# Mutating an antibody Fv against ribosomal protein uS11

A tryptophan on a β-strand is the landmark of this site on the small ribosomal subunit protein uS11 of Listeria monocytogenes serovar 1/2a. Nearby, a helix presents polar and charged side chains. The binder is an antibody Fv.

Target sequence: MARKTNTRKRRVKKNIESGIAHIRSTFNNTIVMITDTHGNALAWSSAGSLGFKGSRKSTPFAAQMAAESAAKSAQEHGLKTLEVTVKGPGSGREAAIRALQAAGLEVTAIKDVTPVPHNGCRPPKRRRV

Starting design: VH: QVQLVQSGAEVKKPGASVKVSCKASGYSFLYHPTHWVRQAPGQGLEWMGRIFPKGGATKYAPRLQDRVTMTRDTSTSTVYMELSSLRSEDTAVYYCARLDPVSHEYWGQGTTVTVSS VL: DVVMTQSPLSLPVTLGQPASISCKSSQSVDPDDGFKTLNWFQQRPGQSPRRLIYWISNRASGVPDRFSGSGSGTDFTLKISRVEAEDVGVYYCMQGDEDLYTFGQGTRLEIK

Predicted structure:
């Protein structure tokens, strides 16, 4: 008979199966951060942190690499599914999302939270024909 | 289990080159930079550079950029650091490491390089 | 180039007493832009370095809660609330941005 069962110790490793990817794409860089559902960071990568230089940091390829790196790092914690939040301009964010999927993560939702241009409360002046 | 296993100790003369290897296992080698950090006897840590194995992108510390080259062999999950035009000041322990910004941290065992006449 | 300056360089401490190590950067380190990080490493005698703190104040996995990091701008501090015998070693701050990583010169912590 086994005194001191170990059932409670196994639950710790299962808390990280779902998470949120936060993709921020700027003209100069793509940053991918992956958190658990409580907002605790699991992985972080950027095109610059991988060694891409200058304008190459803003390319779809660099964004793909940042996303693949972050995905692989998060999968080492057991991550399987993601919601994705994207912010900022450019084709790098589409490449990053595809890379998350290609790494084997199930993307369950995609939310674009890019801010609207701040100047929009006043209508444009009308011109007379 | 994650391991970073480095090549053995080297003794070199001034003006020569040294190439240290670092073989990774237990993680997705292609998708994470490998860093190199050295430590001279009784001295502090000095970051030398990093290489991202997929595509081979590199960044080097400015002090060393004229003498250091990092390469990789993706088929063996191995990175290489080559330092040329060796000086006695290059005598140090050389570490490879995976240093993710948030969570994963793994170090090789270190490779002693001695430069003496 | 970023320069990281630690003080003191040698820190003898009585067992059970607090310790504090300062790190100053020649350039501002601000996590708000997402590009610059401040880390603290410990190196025990004869061992590889070990990260204690990442992003200024976050303890790495397995690091005892007697270690804490703080600071902003150019000034950062590592504190040990009660020094234990196992804390003997050299402590390094490290600034990492997207281009370069830079270590401070190290602070040797010893028990008196």
């Amino acid at each position: 008979m086994a005194r001191k069962t170990n059932t409670r110790k196994r639950r710790v490793k299962k808390n990280i199966e779902s998470g949120i990817a936060h993709i921020r794409s700027t003209f100069n860089n793509t940053i991918v951060m992956i958190t658990d559902t409580h907002g605790n960071a699991l992985a972080w990568s950027s095109a610059g942190s991988l060694g891409f230089k200058g304008s190459r940091k803003s390319t779809p390829f660099a964004a793909q690499m940042a996303a693949e790196s972050a995905a692989k790092s998060a999968q080492e914690h057991g991550l399987k599914t993601l919601e994705v939040t994207v912010k900022g301009p450019g084709s790098g964010r589409e490449a990053a999302i595809r890379a998350l999927q290609a790494a084997g993560l199930e993307v369950t939702a995609i939310k674009d939270v890019t801010p609207v241009p701040h100047n929009g409360c006043r209508p444009p002046k009308r011109r007379r024909v | 289990q994650v391991q970073l296993v480095q090549s053995g100790a080297e003794v070199k003369k001034p003006g020569a080159s040294v190439k240290v290897s670092c073989k990774a296992s237990g993680y997705s080698f292609l998708y994470h930079p490998t860093h190199w950090v050295r430590q001279a006897p009784g001295q502090g840590l000095e970051w030398m550079g990093r290489i991202f194995p997929k595509g081979g992108a590199t960044k080097y510390a400015p002090r060393l950029q004229d003498r250091v080259t990092m390469t990789r062999d993706t088929s063996t999950s191995t990175v290489y650091m080559e330092l040329s035009s060796l000086r006695s000041e290059d005598t140090a322990v050389y570490y490879c490491a995976r240093l993710d910004p948030v969570s994963h941290e793994y170090w090789g065992q270190g490779t002693t390089v001695t430069v003496s006449s | 180039d970023v320069v990281m300056t630690q003080s003191p360089l040698s820190l003898p401490v009585t067992l059970g007493q607090p310790a504090s190590i300062s790190c100053k950067s020649s350039q501002s380190v601000d996590p708000d832009d997402g590009f610059k990080t401040l880390n603290w490493f410990q190196q025990r005698p004869g061992q590889s370095p070990r990260r204690l703190i990442y992003w200024i104040s976050n303890r790495a996995s397995g690091v005892p809660d007697r270690f804490s990091g703080s600071g902003s701008g150019t000034d950062f501090t590592l504190k040990i609330s009660r020094v234990e015998a196992e804390d003997v070693g050299v402590y390094y701050c490290m600034q990492g941005d997207e281009d370069l990583y830079t270590f401070g010169q190290g602070t040797r912590l010893e028990i008196k």

Every structure and binding outcome here is predicted by a computer model rather than measured. Binder residues carry H: for the heavy chain or L: for the light chain, target residues have no prefix, and numbering runs sequentially along each chain.

## H:histidine 32 to asparagine

Problem: H:His32 in CDR-H1 rests against Ser69, Lys72 and Ser73 on the target helix. Is any binding penalty predicted from asparagine here?

Solution: Yes, a large one. H:Asn32 only grazes Ser73 and Glu76, the binder shifts, and H:Arg50 loses its hydrogen bonds to the backbone of Gly48 and Ser49. Asparagine probably offers too little surface to replace the ring.

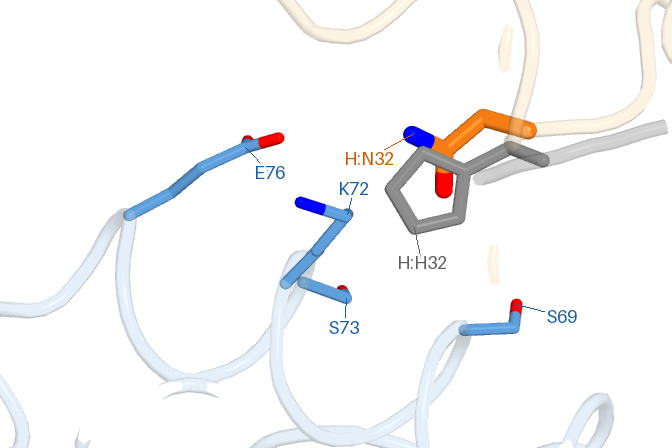
H:histidine 32 to asparagine, with the old side chain gray, the new one orange, and target Ser69, Lys72, Ser73 and Glu76 blue. In every panel, a dashed line is a polar contact in that particular model; the text goes by what most predictions agree on, which may be fewer bonds.

## H:aspartate 100 to glutamate

Problem: H:Asp100 in CDR-H3 hydrogen-bonds to Ser73. Does glutamate bring a predicted gain, loss or no change?

Solution: A slight gain, and the mutation is kept. H:Glu100 holds the same bond in a shifted pose, although H:Lys54 loses its salt bridge to Glu68. The longer side chain may reach Ser73 more comfortably.

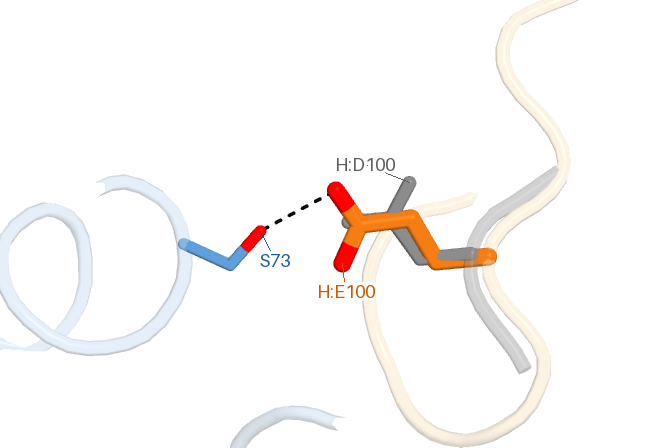
H:aspartate 100 to glutamate beside Ser73, with the old binder overlaid on the new pose.

## L:proline 31 to serine

Problem: L:Pro31 in CDR-L1 makes no lasting target contact. True or false: with serine here, predicted binding falls below that of the best design so far.

Solution: False; predicted binding improves, and the serine is carried forward. It too makes no lasting contact, but the pose moves: H:Val102 meets Leu42, while L:Phe35 leaves Asn29 and Ile31. Removing proline's backbone constraint may help indirectly.

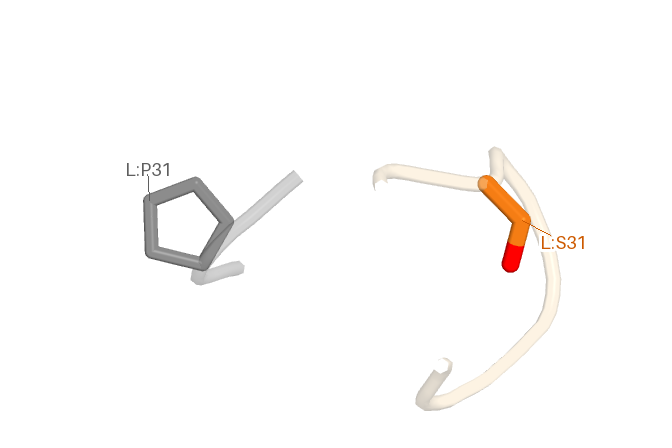
L:proline 31 to serine, with the old binder overlaid on the new pose.

## H:histidine 32 to phenylalanine

Problem: H:His32 now hydrogen-bonds to Ser69 and lies against Ser69, Lys72 and Ser73. Does the phenylalanine mutant enhance predicted binding?

Solution: No, it is essentially unaltered, so histidine stays. H:Phe32 still covers Lys72 and Ser73 but cannot make the hydrogen bond. Together with the asparagine result, this suggests that a ring matters more here than polarity.

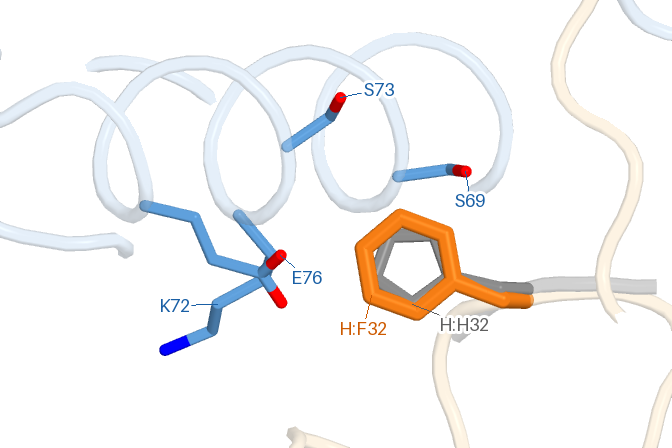
H:histidine 32 to phenylalanine beside Ser69, Lys72, Ser73 and Glu76.

## H:histidine 32 to phenylalanine, H:alanine 57 to leucine, H:histidine 104 to asparagine

Problem: H:His32 lies on the helix, and H:Ala57 in CDR-H2 touches Gly51. H:His104 in CDR-H3 contacts His77 and hydrogen-bonds to Glu76 and the Ser73 backbone. Is this triple mutant predicted to strengthen or weaken binding?

Solution: Neither; predicted binding stays about the same, and the mutant is set aside. H:Phe32 loses Ser69, H:Leu57 adds the target's Phe52, and H:Asn104 hydrogen-bonds to Arg11, Ser73 and Glu76 but leaves His77. Small gains and losses may cancel.

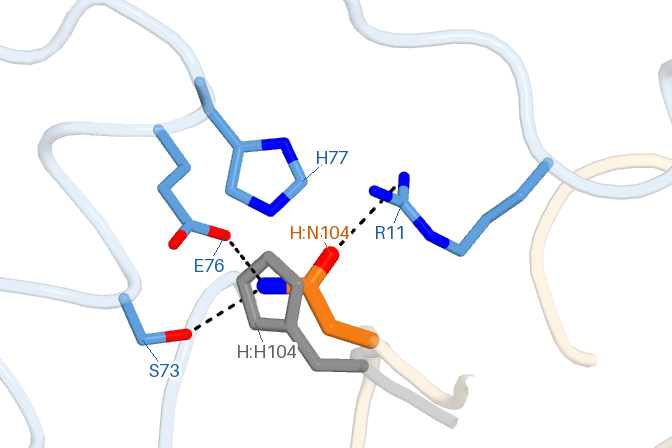
H:histidine 104 to asparagine beside Arg11, Ser73, Glu76 and His77.

## H:histidine 104 to leucine

Problem: H:His104 sits against Ser73, Glu76 and His77, hydrogen-bonding to Ser73 and Glu76. Any predicted penalty from leucine?

Solution: Yes, a penalty. H:Leu104 touches the same residues without the hydrogen bonds, which suggests that this polar patch prefers a polar partner in this pose.

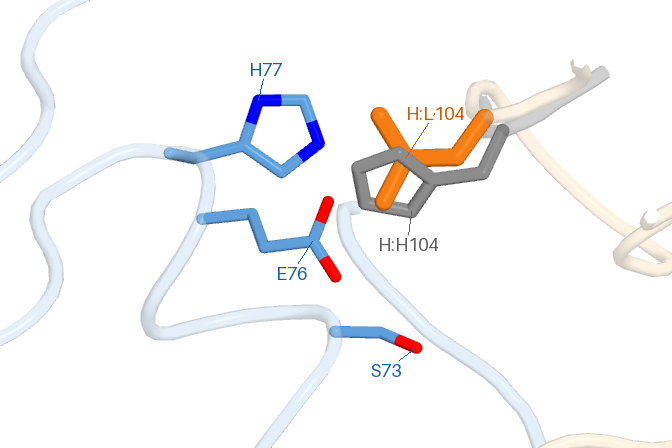
H:histidine 104 to leucine beside Ser73, Glu76 and His77.

## H:histidine 32 to phenylalanine, H:phenylalanine 52 to tyrosine, H:serine 103 to proline

Problem: H:His32 contacts the helix, and H:Phe52 in CDR-H2 nestles among the target's Leu50, Phe52 and Met65. H:Ser103 in CDR-H3 hydrogen-bonds to His77 and the Leu42 backbone. Gain, loss or no change in predicted binding from these mutations?

Solution: A large loss, and the binder cannot be placed reliably. Proline removes a hydroxyl and constrains the loop, while tyrosine brings a hydroxyl to a hydrophobic patch. Either could be responsible, but neither is tested alone.

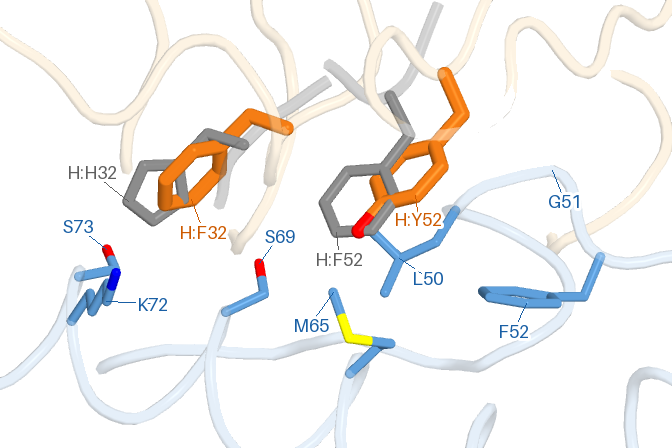
H:histidine 32 to phenylalanine and H:phenylalanine 52 to tyrosine, with target residues including Leu50, Phe52, Met65 and Lys72.

## H:lysine 59 to histidine

Problem: H:Lys59 in CDR-H2 touches Gly51 and Lys53 in a target loop. True or false: with histidine, the binder is expected to bind less well than the best design so far.

Solution: False; it is predicted to bind about as well, and lysine stays. H:His59 touches the same residues, so either side chain seems adequate.

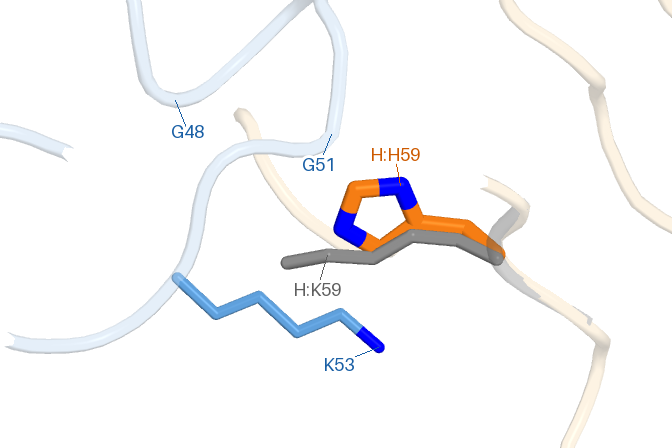
H:lysine 59 to histidine near Gly48, Gly51 and Lys53, with the old binder overlaid on the new pose.

## H:tyrosine 31 to histidine, H:lysine 54 to leucine, L:aspartate 33 to glutamate

Problem: H:Tyr31 in CDR-H1 leans on Glu68 and Lys72, its backbone hydrogen-bonding to Ser69. H:Lys54 in CDR-H2 touches Met65, and L:Asp33 in CDR-L1 brushes Arg24 and Ile31. Does this mutant enhance predicted binding?

Solution: No, it greatly reduces it. No trustworthy pose emerges, so contacts cannot identify the cause. A smaller ring against the helix and the loss of a positive charge near Glu68 are both candidates.

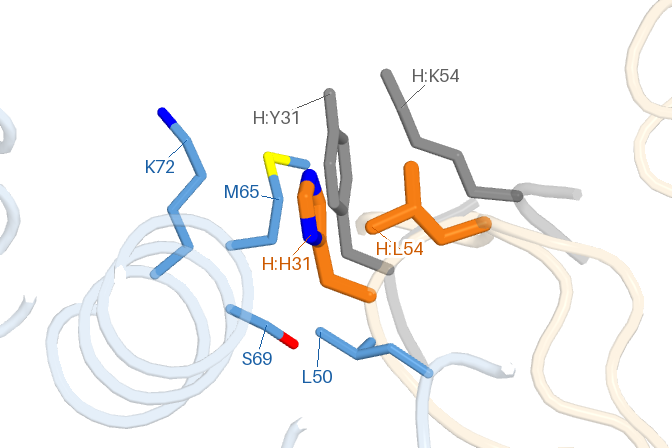
H:tyrosine 31 to histidine and H:lysine 54 to leucine near Leu50, Met65, Ser69 and Lys72, with the old binder overlaid on the new pose.

## H:histidine 32 to phenylalanine, H:alanine 57 to leucine, L:aspartate 30 to valine

Problem: H:His32 lies on the helix, H:Ala57 touches Gly51, and L:Asp30 in CDR-L1 has no regular target partner. Is this mutant predicted to strengthen or weaken binding?

Solution: It is predicted to strengthen it slightly, and all three mutations are kept. H:Phe32 covers Ser69, Lys72 and Ser73, H:Leu57 adds the target's Phe52, and L:Val30 stays unengaged. H:Lys54 regains its salt bridge to Glu68. Extra hydrophobic contact may help, but no single mutation can be credited.

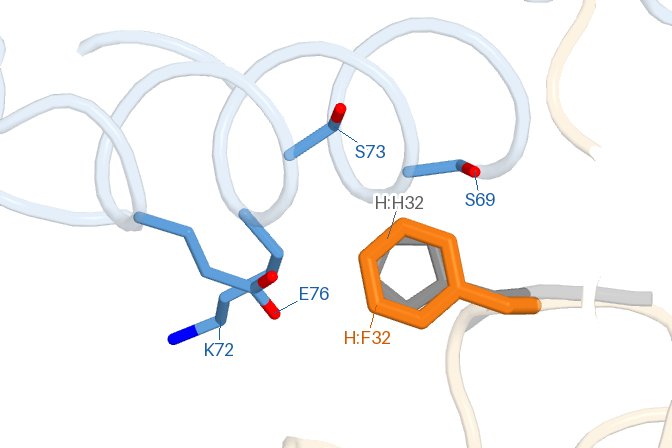
H:histidine 32 to phenylalanine beside Ser69, Lys72, Ser73 and Glu76.

## L:threonine 37 to tyrosine

Problem: L:Thr37 in CDR-L1 does not consistently reach the target. Any predicted penalty from tyrosine?

Solution: None, and no bonus either, so threonine stays. L:Tyr37 reaches Trp44, the landmark tryptophan, but L:Glu98 loses touch with it, perhaps making an even trade.

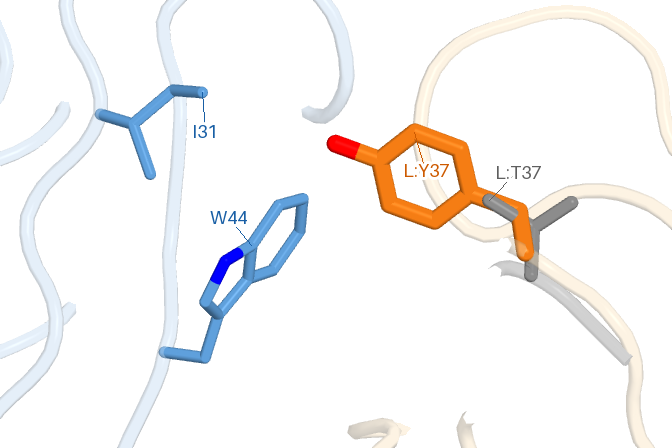
L:threonine 37 to tyrosine beside Ile31 and Trp44.

## H:threonine 34 to isoleucine, H:histidine 104 to asparagine, L:glycine 96 to serine

Problem: H:Thr34 in CDR-H1 and L:Gly96 in CDR-L3 lack stable target contacts, while H:His104 now hydrogen-bonds to Ser73, Glu76 and His77. Do these mutations bring a predicted gain, loss or no change?

Solution: A loss. H:Asn104 holds only Ser73, the pose shifts, and H:Val102 and H:Ser103 let go of Leu42. The lost bonds probably contribute, while H:Ile34 and L:Ser96, still unengaged, may act indirectly.

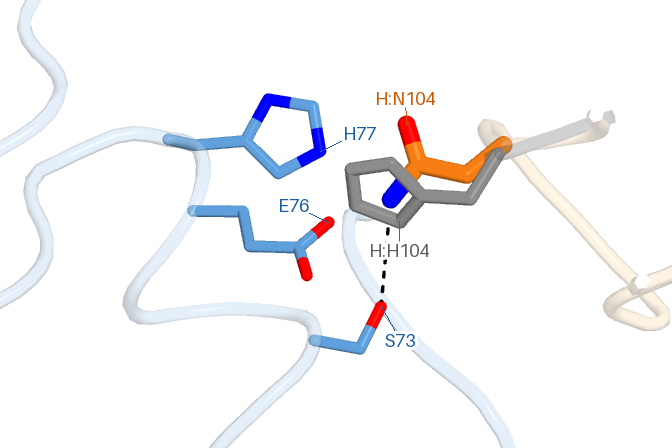
H:histidine 104 to asparagine beside Ser73, Glu76 and His77.

## L:aspartate 97 to tyrosine

Problem: L:Asp97 in CDR-L3 rests on Trp44. True or false: with tyrosine, predicted binding falls short of the best design so far.

Solution: False; predicted binding is about equal, and aspartate stays. In a shifted pose, L:Tyr97 makes no lasting target contact, so this position's hold on Trp44 appears dispensable.

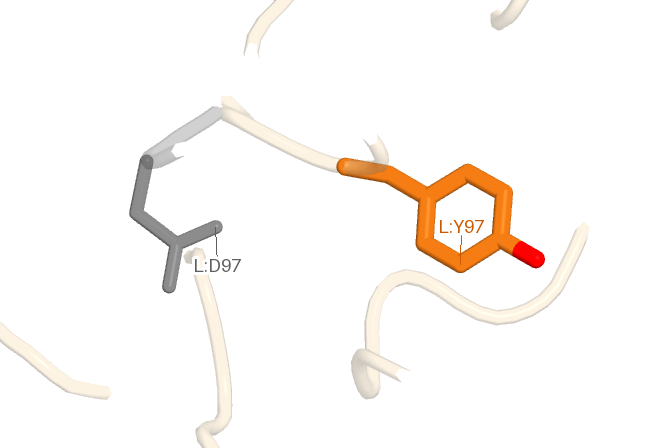
L:aspartate 97 to tyrosine, with the old binder overlaid on the new pose.

## H:histidine 104 to asparagine

Problem: H:His104 both presses against and hydrogen-bonds to Ser73, Glu76 and His77. Does asparagine alone enhance predicted binding?

Solution: No, it slightly reduces it. H:Asn104 bonds only to Ser73, probably covering the patch less well than a ring. The milder loss suggests that H:Ile34, L:Ser96 or both add to the penalty in their triple mutant.

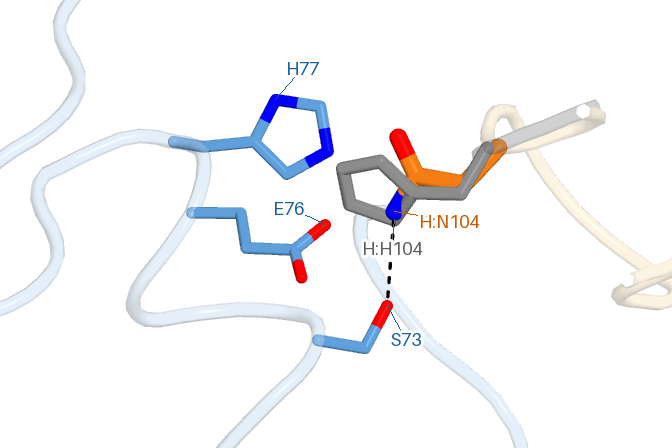
H:histidine 104 to asparagine near Ser73, Glu76 and His77.

## H:histidine 104 to leucine in a changed background

Problem: H:His104 holds Ser73, Glu76 and His77 in a design that now includes H:Phe32, H:Leu57 and L:Val30. Is leucine predicted to strengthen or weaken binding here?

Solution: Neither; predicted binding stays about the same, and histidine is retained. H:Leu104 touches Arg11, Glu76 and His77 without hydrogen bonds. The pose shifts, and new contacts near the target's N-terminus may offset the penalty seen earlier.

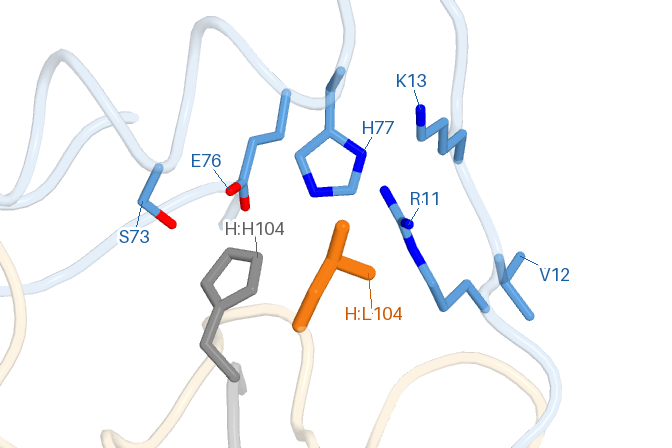
H:histidine 104 to leucine, with target residues including Arg11, Ser73, Glu76 and His77.

## What this target wants from a binder

The best design overall carries H:Phe32, H:Leu57, H:Glu100, L:Val30 and L:Ser31. It is predicted to bind far better than the start, with a confidently modelled interface.

Final design: VH: QVQLVQSGAEVKKPGASVKVSCKASGYSFLYFPTHWVRQAPGQGLEWMGRIFPKGGLTKYAPRLQDRVTMTRDTSTSTVYMELSSLRSEDTAVYYCARLEPVSHEYWGQGTTVTVSS VL: DVVMTQSPLSLPVTLGQPASISCKSSQSVVSDDGFKTLNWFQQRPGQSPRRLIYWISNRASGVPDRFSGSGSGTDFTLKISRVEAEDVGVYYCMQGDEDLYTFGQGTRLEIK

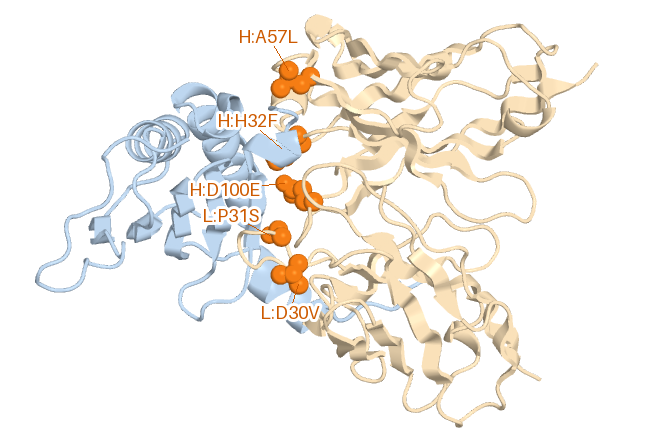
The final complex, with the target pale blue, the binder pale orange and the side chains that differ from the start as orange spheres.

Along the helix, the predictions favor a ring at H:32, glutamate at H:100 to reach Ser73, and histidine at H:104 to combine packing with hydrogen bonds. H:Tyr31 also lies here, while H:Lys54 and H:Arg98 pair with Glu68 and Glu76. Hydrophobic H:Phe52 and H:Leu57 cover the patch around Leu50, and H:Pro101, H:Val102, L:Phe35 and L:Trp55 surround Trp44, though none of these is tested singly. Away from direct contact, serine is favored over proline at L:31.

The predictions argue against asparagine at H:32 and show no benefit from replacing H:His104. They also warn against the combinations that alter H:Phe52 with H:Ser103, or H:Tyr31 with H:Lys54 and L:Asp33, although the individual culprits remain unknown.